Changing a nanobody against a phospholipid N-methyltransferase-like protein

The target is a phospholipid N-methyltransferase-like protein from Zetaproteobacteria.

Target sequence: MVGLLPLETEVVVEFGAGTGPMTKALLDTGFSPDNLYVFELSEQLCLHLKNRFPAVHVINASAADIMDLDRKVCAIISSLPLKSIPDATVSEILAAAQKKLRPGGYFVQFTYDLIRYHEVFDVGFRHVSKHVVWANLPPARIDIFQKI

Starting nanobody, numbered sequentially along the chain: EVQLVESGGGVVQPGGSLRLSCAASGFISNVDVNYWYRQAAGIERELIASIILGVLPRYVDSVKGRFTISRDNSENTMYLQMNSLRAEDTGLYYCARKDLTYVGGRFYDVNGELYWGQGTLVTVSS

A model of the two together, with the target as the first chain:
């Protein structure tokens, strides 16, 4: 069985990449830059990312603009501070993400809210795991959701 | 101070199976990328499989469909299930790990270096 043959499993989107250490980690696994999309609101961070990773798709826009991709996505890695973003914007971003994820695709959310995750994930997703990274300063929470 | 210890190597016949383990100890983060490399005699070490955040596996073509990488977050252990083994799979298998940190809502690469295990030998021979 060749259950890992990867056409749609190879597109990964990063929300809020910063200076790109997760972006670099993805590339270091042999991930094609053409299959990697980064949404970052900061113009200066986008310039840095484009200089560092010229073949990666760096998009200086809201993460909601993932709706404009004409590719299905196998995973989204998000460091967006969902508690600091207006609720209407969070709903728009997460609805767009849900639509663009392929069935069985993953949404990985990093947060400093050690107790709660956003209620939109209660519909259409299975909560695969929760981890608190106590070694992180401050401690962080990783939630992994899988689109049903 | 992260230490990686591989186990599960051995001698097996073609068509057989082995399961390698890579146990991590020390300061462990689940914000990580885990790797399996192999090195055959006279050849440079090659990346064969990786898993990002325990859920995004990738494989080189020569092992796709035969090998499965997985990670048990609760045990800080990464696995490589190797099925349908061939003579060309003979070599020294290394696990490796990159840790990230998450500060101020962003990821940072603390050292830029991989942590490496010492290797476990796999011999596929008839």
């Amino acid at each position: 069985m060749v259950g890992l043959l990867p056409l749609e499993t190879e597109v990964v989107v990063e929300f809020g990449a910063g200076t790109g250490p997760m972006t670099k980690a993805l590339l270091d696994t042999g991930f094609s830059p053409d299959n990697l999309y980064v949404f970052e609101l900061s113009e200066q961070l986008c310039l840095h990312l484009k200089n560092r990773f010229p073949a990666v798709h760096v998009i200086n826009a809201s993460a909601a603009d993932i709706m404009d991709l004409d590719r299905k996505v196998c995973a989204i890695i998000s460091s967006l501070p969902l508690k600091s973003i207006p609720d209407a914007t969070v709903s728009e971003i997460l609805a767009a993400a849900q639509k663009k994820l392929r069935p069985g695709g993953y949404f990985v959310q990093f947060t400093y809210d050690l107790i709660r995750y956003h209620e939109v994930f209660d519909v259409g997703f299975r909560h695969v795991s929760k981890h608190v990274v106590w070694a992180n300063l401050p401690p962080a929470r990783i939630d992994i959701f899988q689109k049903i | 101070e992260v230490q990686l210890v591989e186990s599960g190597g051995g001698v097996v016949q073609p068509g057989g199976s082995l399961r390698l383990s890579c146990a991590a100890s020390g300061f462990i983060s689940n914000v990580d990328v885990n790797y399996w490399y192999r090195q055959a005699a006279g050849i440079e070490r090659e990346l064969i499989a990786s898993i990002i955040l325990g859920v995004l596996p990738r494989y080189v073509d020569s092992v796709k469909g035969r090998f499965t990488i997985s990670r048990d977050n609760s045990e800080n252990t990464m696995y490589l299930q190797m099925n349908s083994l061939r003579a060309e799979d003979t070599g020294l298998y290394y696990c490796a790990r990159k840790d990230l940190t998450y500060v101020g809502g962003r990821f940072y690469d603390v050292n830029g270096e991989l942590y490496w295990g010492q290797g476990t030998l796999v011999t596929v021979s008839s």

All structures and binding outcomes here are computed, and none has been measured.

1. The first mutant changes the starting binder, our initial reference, by Tyr102Phe in CDR3. The tyrosine lies against target Ser79, Phe110, Thr111, Tyr112 and Ala140 and hydrogen-bonds to the Phe110 backbone. The predicted effect on binding is favorable, and this mutant becomes the reference. Phenylalanine gives up that bond but still meets target Ser79, Phe110 and Tyr112, and its backbone still bonds to Tyr112 and Asn136. Burying the hydroxyl may cost more than its hydrogen bond repays.

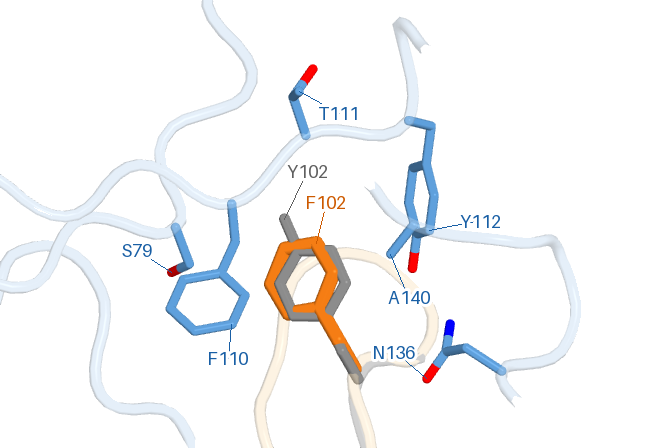
Tyr102Phe near target Ser79, Phe110 and Tyr112, with the old side chain gray, the new one orange and target residues blue. Throughout, dashed lines are the polar contacts of just the one model drawn; a bond that most other predictions lack is treated as absent in the text.

2. This mutant pairs Asn30Asp in CDR1 with Leu56Ile in CDR2. Asn30 grazes target Val133, while Leu56 rests on target strand residues Ala75 and Ile77. Binding is expected to be neither stronger nor weaker, so the reference stays. Asp30 gains a hydrogen bond to target His131, and Ile56 loses touch with target Ile77. A gain and a loss may cancel, or neither may matter much.

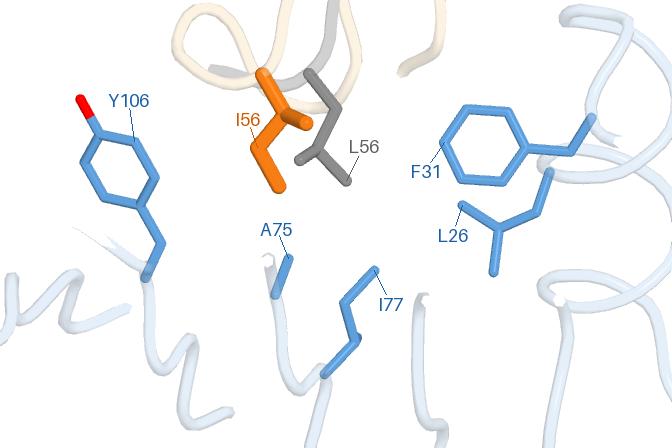
Leu56Ile near target Ala75 and Ile77.

3. Asp109Glu lengthens a CDR3 side chain that only brushes target Pro21. The mutant is predicted to underperform the reference and is dropped. Glutamate makes glancing contact with target Pro21 and Lys24, which does not explain the loss.

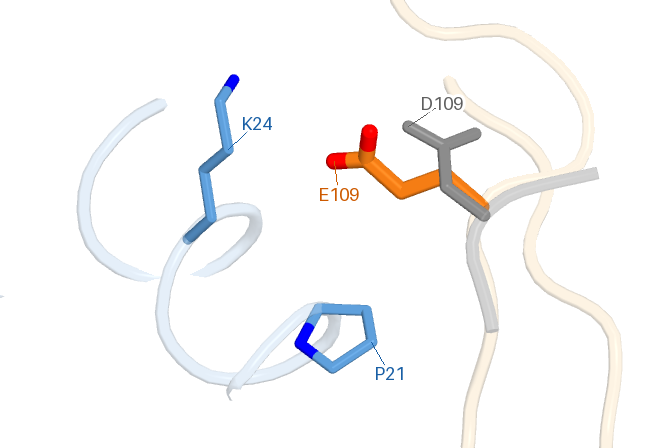
Asp109Glu beside target Pro21 and Lys24.

4. Asn30Asp returns, now with Asn111Ser in CDR3. Asn30 grazes target Val133, and Asn111 has no lasting target contact. The pair leaves the modelled hold on the target tighter, and both changes enter the reference. Asp30 settles against target His131, Ser111 makes no steady contact, and binder Val55 loses target Tyr106. The histidine contact may help, but neither change is tested alone, so neither can take the credit.

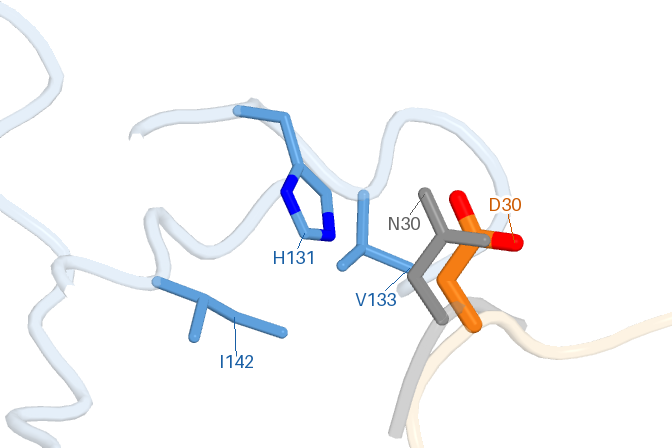
Asn30Asp near target His131 and Val133.

5. Val31Met in CDR1 comes with Tyr108Ile in CDR3. Val31 sits against target Phe110, and Tyr108 skims target Pro21. The pair is predicted to reduce affinity sharply and is not kept. Met31 reaches target Val133 and Asn136 as well as Phe110, while Ile108 still skims Pro21. Methionine may crowd the site, or CDR3 may need an aromatic ring at 108 to keep its shape.

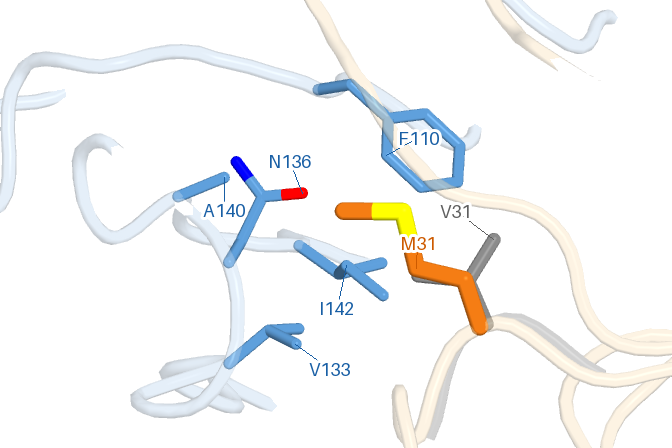
Val31Met among target Phe110, Val133 and Asn136.

6. Tyr108Phe removes the hydroxyl from the binder ring that skims target Pro21. Predicted binding is flat, and the reference stands. Phenylalanine keeps the same faint contact, which suggests that the hydroxyl contributes little.

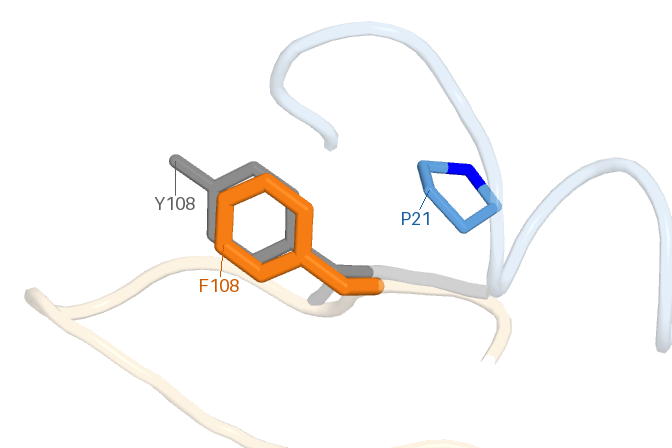
Tyr108Phe beside target Pro21.

7. Phe102Tyr restores the original residue. Phe102 contacts target Ser79, Phe110 and Tyr112, and its backbone bonds to Tyr112 and Asn136. The computed effect is strongly unfavorable, so phenylalanine stays. Tyrosine adds target Ala140 but loses the backbone bond to Tyr112. Elsewhere, binder Val55 gains target Tyr106, and binder Asn73 bonds to target His131. Despite these additions, the result agrees with the first mutant: the site seems to accommodate the hydroxyl poorly.

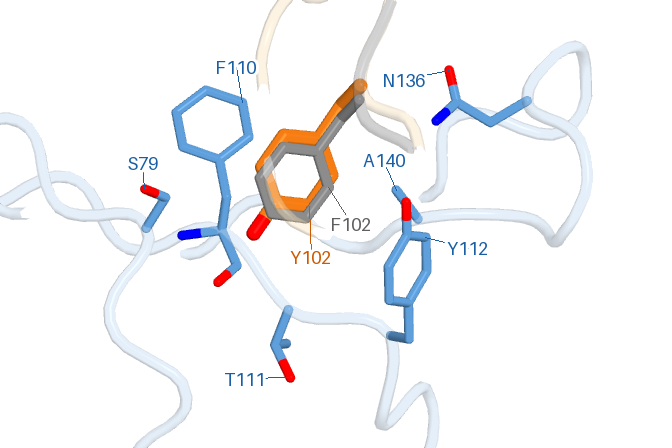
Phe102Tyr near target Phe110, Tyr112 and Ala140.

8. Phe107Lys replaces a CDR3 ring lying against target helix residues Pro21 and Met22, along with Ser79 and Phe110. There is reason to expect much weaker binding, and the change is discarded. No reliable bound arrangement emerges, so the new contacts are unknown. A charged amine probably fits badly in these largely nonpolar surroundings.

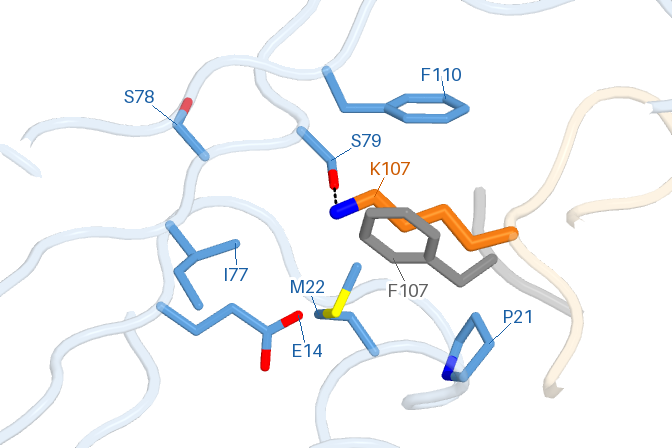
Phe107Lys near target Pro21, Met22 and Phe110.

9. Phe107Arg replaces the same ring between target Met22 and Phe110. This mutant is predicted to fall far short of the reference, which remains. Again the binder cannot be placed with confidence. Arginine's flat end can stack on rings, but the cost of burying its charge likely dominates.

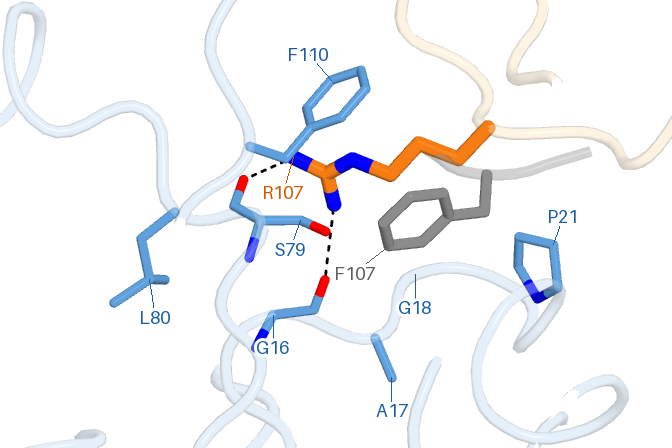
Phe107Arg near target Pro21, Ser79 and Phe110.

10. Ile52Leu and Val55Met both alter CDR2. Ile52 touches target helix residues Leu26 and Thr29, and Val55 touches target Ile144. The computed hold is looser, and neither change is kept. Leu52 trades target Thr29 for Met22, Met55 adds target Tyr106, and binder Phe102 gains target Ala140. Both changes replace β-branched residues with more flexible ones, which may cost more to fix in place, though their effects cannot be separated.

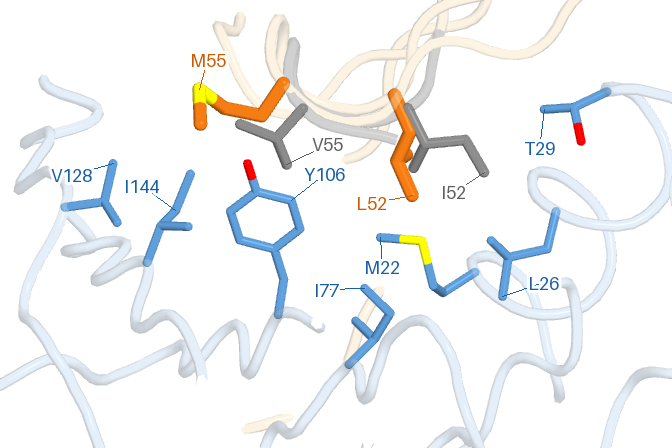
Ile52Leu and Val55Met near target Met22, Leu26, Tyr106 and Ile144.

11. Val31Ile adds a carbon to the CDR1 side chain resting on target Phe110. It is predicted to preserve affinity, and the reference keeps valine. Isoleucine also reaches target Val133, so there appears to be a little spare room, with no clear reward for filling it.

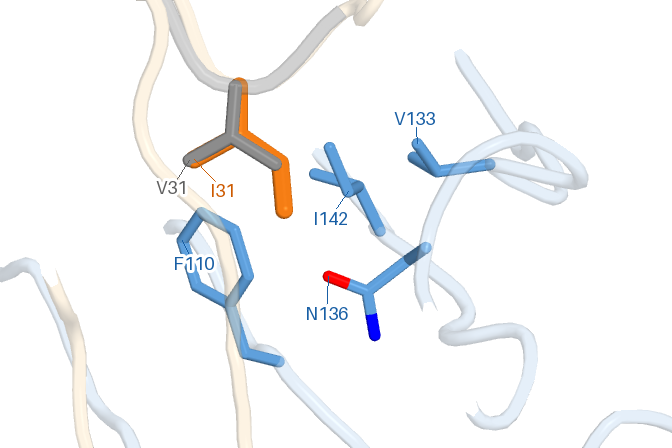
Val31Ile beside target Phe110 and Val133.

12. Phe107Leu puts an aliphatic side chain where the ring meets target Pro21, Met22, Ser79 and Phe110. Modelled binding is level with the reference, which is retained. Leucine keeps only Met22 and Phe110. Meanwhile, binder Leu53 and Val55 gain target Val108 and Tyr106 respectively, and binder Leu56 loses target Ile77. Set beside lysine and arginine, this suggests that the position needs nonpolar bulk more than aromaticity.

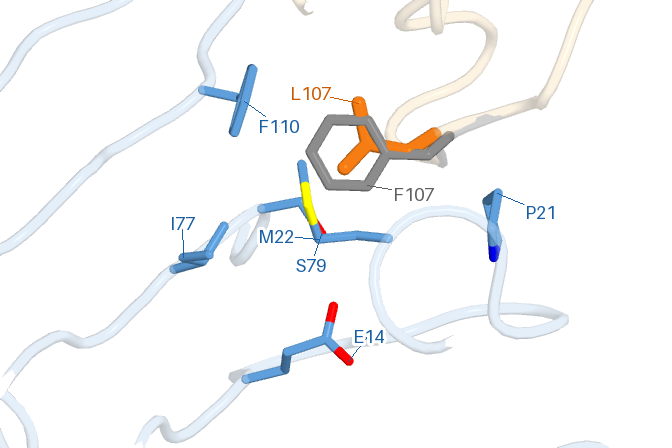
Phe107Leu near target Met22 and Phe110.

13. Arg58Asp reverses a CDR2 charge. The arginine forms a salt bridge with target Glu10, bonds to the Gly30 backbone and leans on Phe31. The predicted effect is unfavorable, so arginine stays. Aspartate contacts target Phe31 and bonds to the Ser32 backbone and Asn35. The binder shifts: its Val31 leaves target Phe110, and its Val33 and Tyr35 replace Leu47 and Ser50 at target Thr29. Losing the salt bridge plausibly contributes to both the shift and the decline.

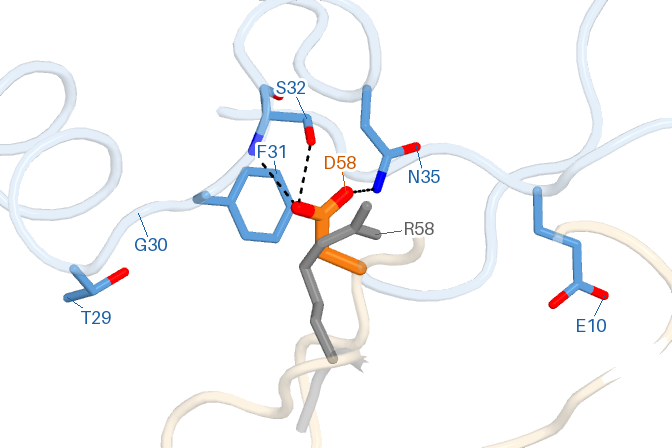
Arg58Asp near target Glu10, Phe31 and Ser32.

14. Leu56Asn is combined with Gly104Val in CDR3. Leu56 covers target Ala75 and Ile77, and the Gly104 backbone bonds to target Tyr112. Binding is expected to be far weaker, and both changes are dropped. There is no dependable structure to inspect. Asparagine may be too polar for its patch, valine may distort a loop that relies on glycine's flexibility, or both.

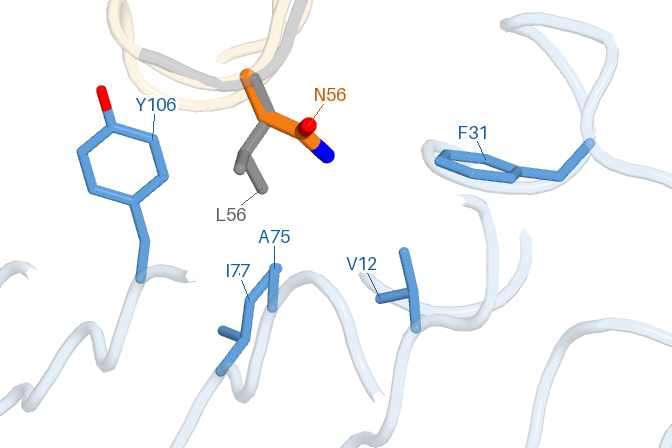
Leu56Asn laid onto the reference pose, near target Ala75 and Ile77.

15. Ile52Val accompanies Phe107Pro. Ile52 meets target Leu26 and Thr29, and Phe107 meets target Pro21, Met22, Ser79 and Phe110. The mutant is predicted to trail the reference by a wide margin and is set aside. Its placement on the target is unresolved. Both changes remove nonpolar bulk, and proline also constrains the backbone, so either could contribute.

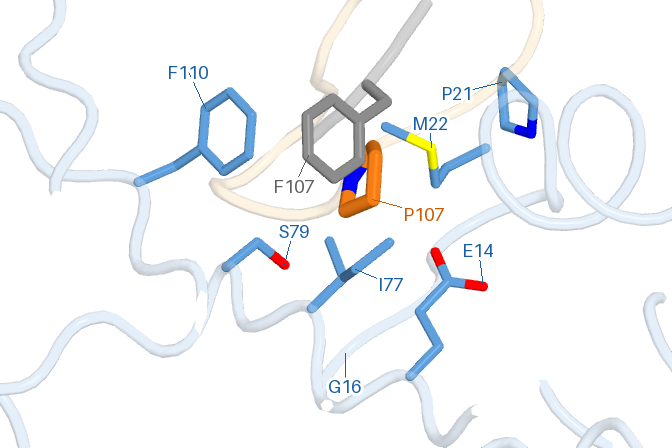
Phe107Pro laid onto the reference pose, near target Met22 and Phe110.

16. Val33Thr in CDR1 comes with Gly112Pro in CDR3. Val33 lightly touches target Ala25 and Thr29, and Gly112 has no persistent target contact. The predicted hold is tighter, and this mutant becomes the reference. Thr33 now rests against target Thr29. Binder Ile52 gains target Ala25 and binder Leu53 gains target Ile77 and Val108, while binder Leu47 and Leu56 lose target Thr29 and Ile77 respectively. Threonine may seat better on the helix and proline may stiffen CDR3, but their shares are unknown.

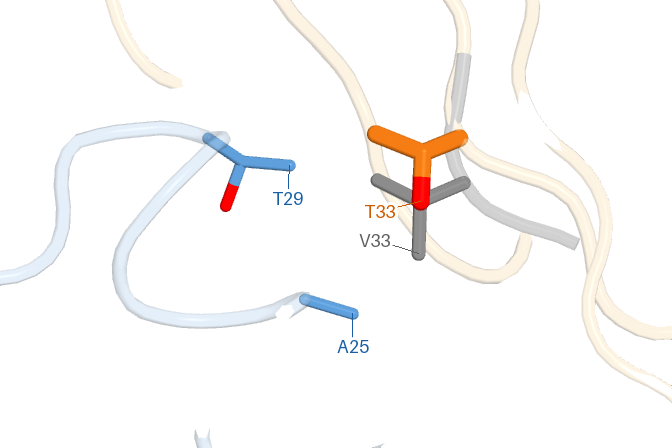
Val33Thr beside target Ala25 and Thr29.

The best design overall is mutant 16, carrying Asn30Asp, Val33Thr, Tyr102Phe, Asn111Ser and Gly112Pro. It is predicted to bind far better than the starting nanobody, with moderate confidence in the modelled interface.

Final sequence: EVQLVESGGGVVQPGGSLRLSCAASGFISDVDTNYWYRQAAGIERELIASIILGVLPRYVDSVKGRFTISRDNSENTMYLQMNSLRAEDTGLYYCARKDLTFVGGRFYDVSPELYWGQGTLVTVSS

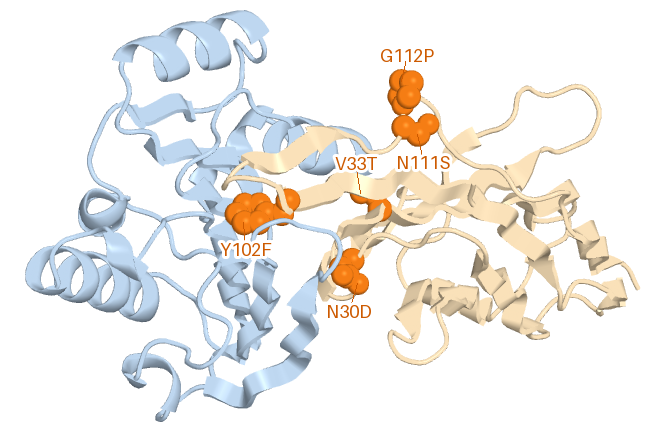
The final complex, with the target pale blue, the binder pale orange and side chains that differ from the start as orange spheres.

The predictions favor a binder that covers target Met22, Phe110 and their neighbors with nonpolar CDR3 side chains. Binder position 102 prefers phenylalanine to tyrosine, and 107 accepts phenylalanine or leucine. Gly104, whose backbone bonds to target Tyr112, is worth keeping, although it is only changed in a pair.

In CDR2, the predictions favor Arg58 opposite target Glu10, with branched nonpolar residues nearby: Ile52, Leu53 (never varied), Val55 and Leu56. In CDR1, valine or isoleucine suits position 31. Asp30 with Ser111, and Thr33 with Pro112, are supported only as pairs.

The predictions argue against a hydroxyl on the binder's ring at 102, positive charge at 107, aspartate at 58 and glutamate at 109. They also disfavor the pairs Met31 with Ile108, Leu52 with Met55, Asn56 with Val104, and Val52 with Pro107. Longer side chains that merely reach more of this target bring no predicted gain.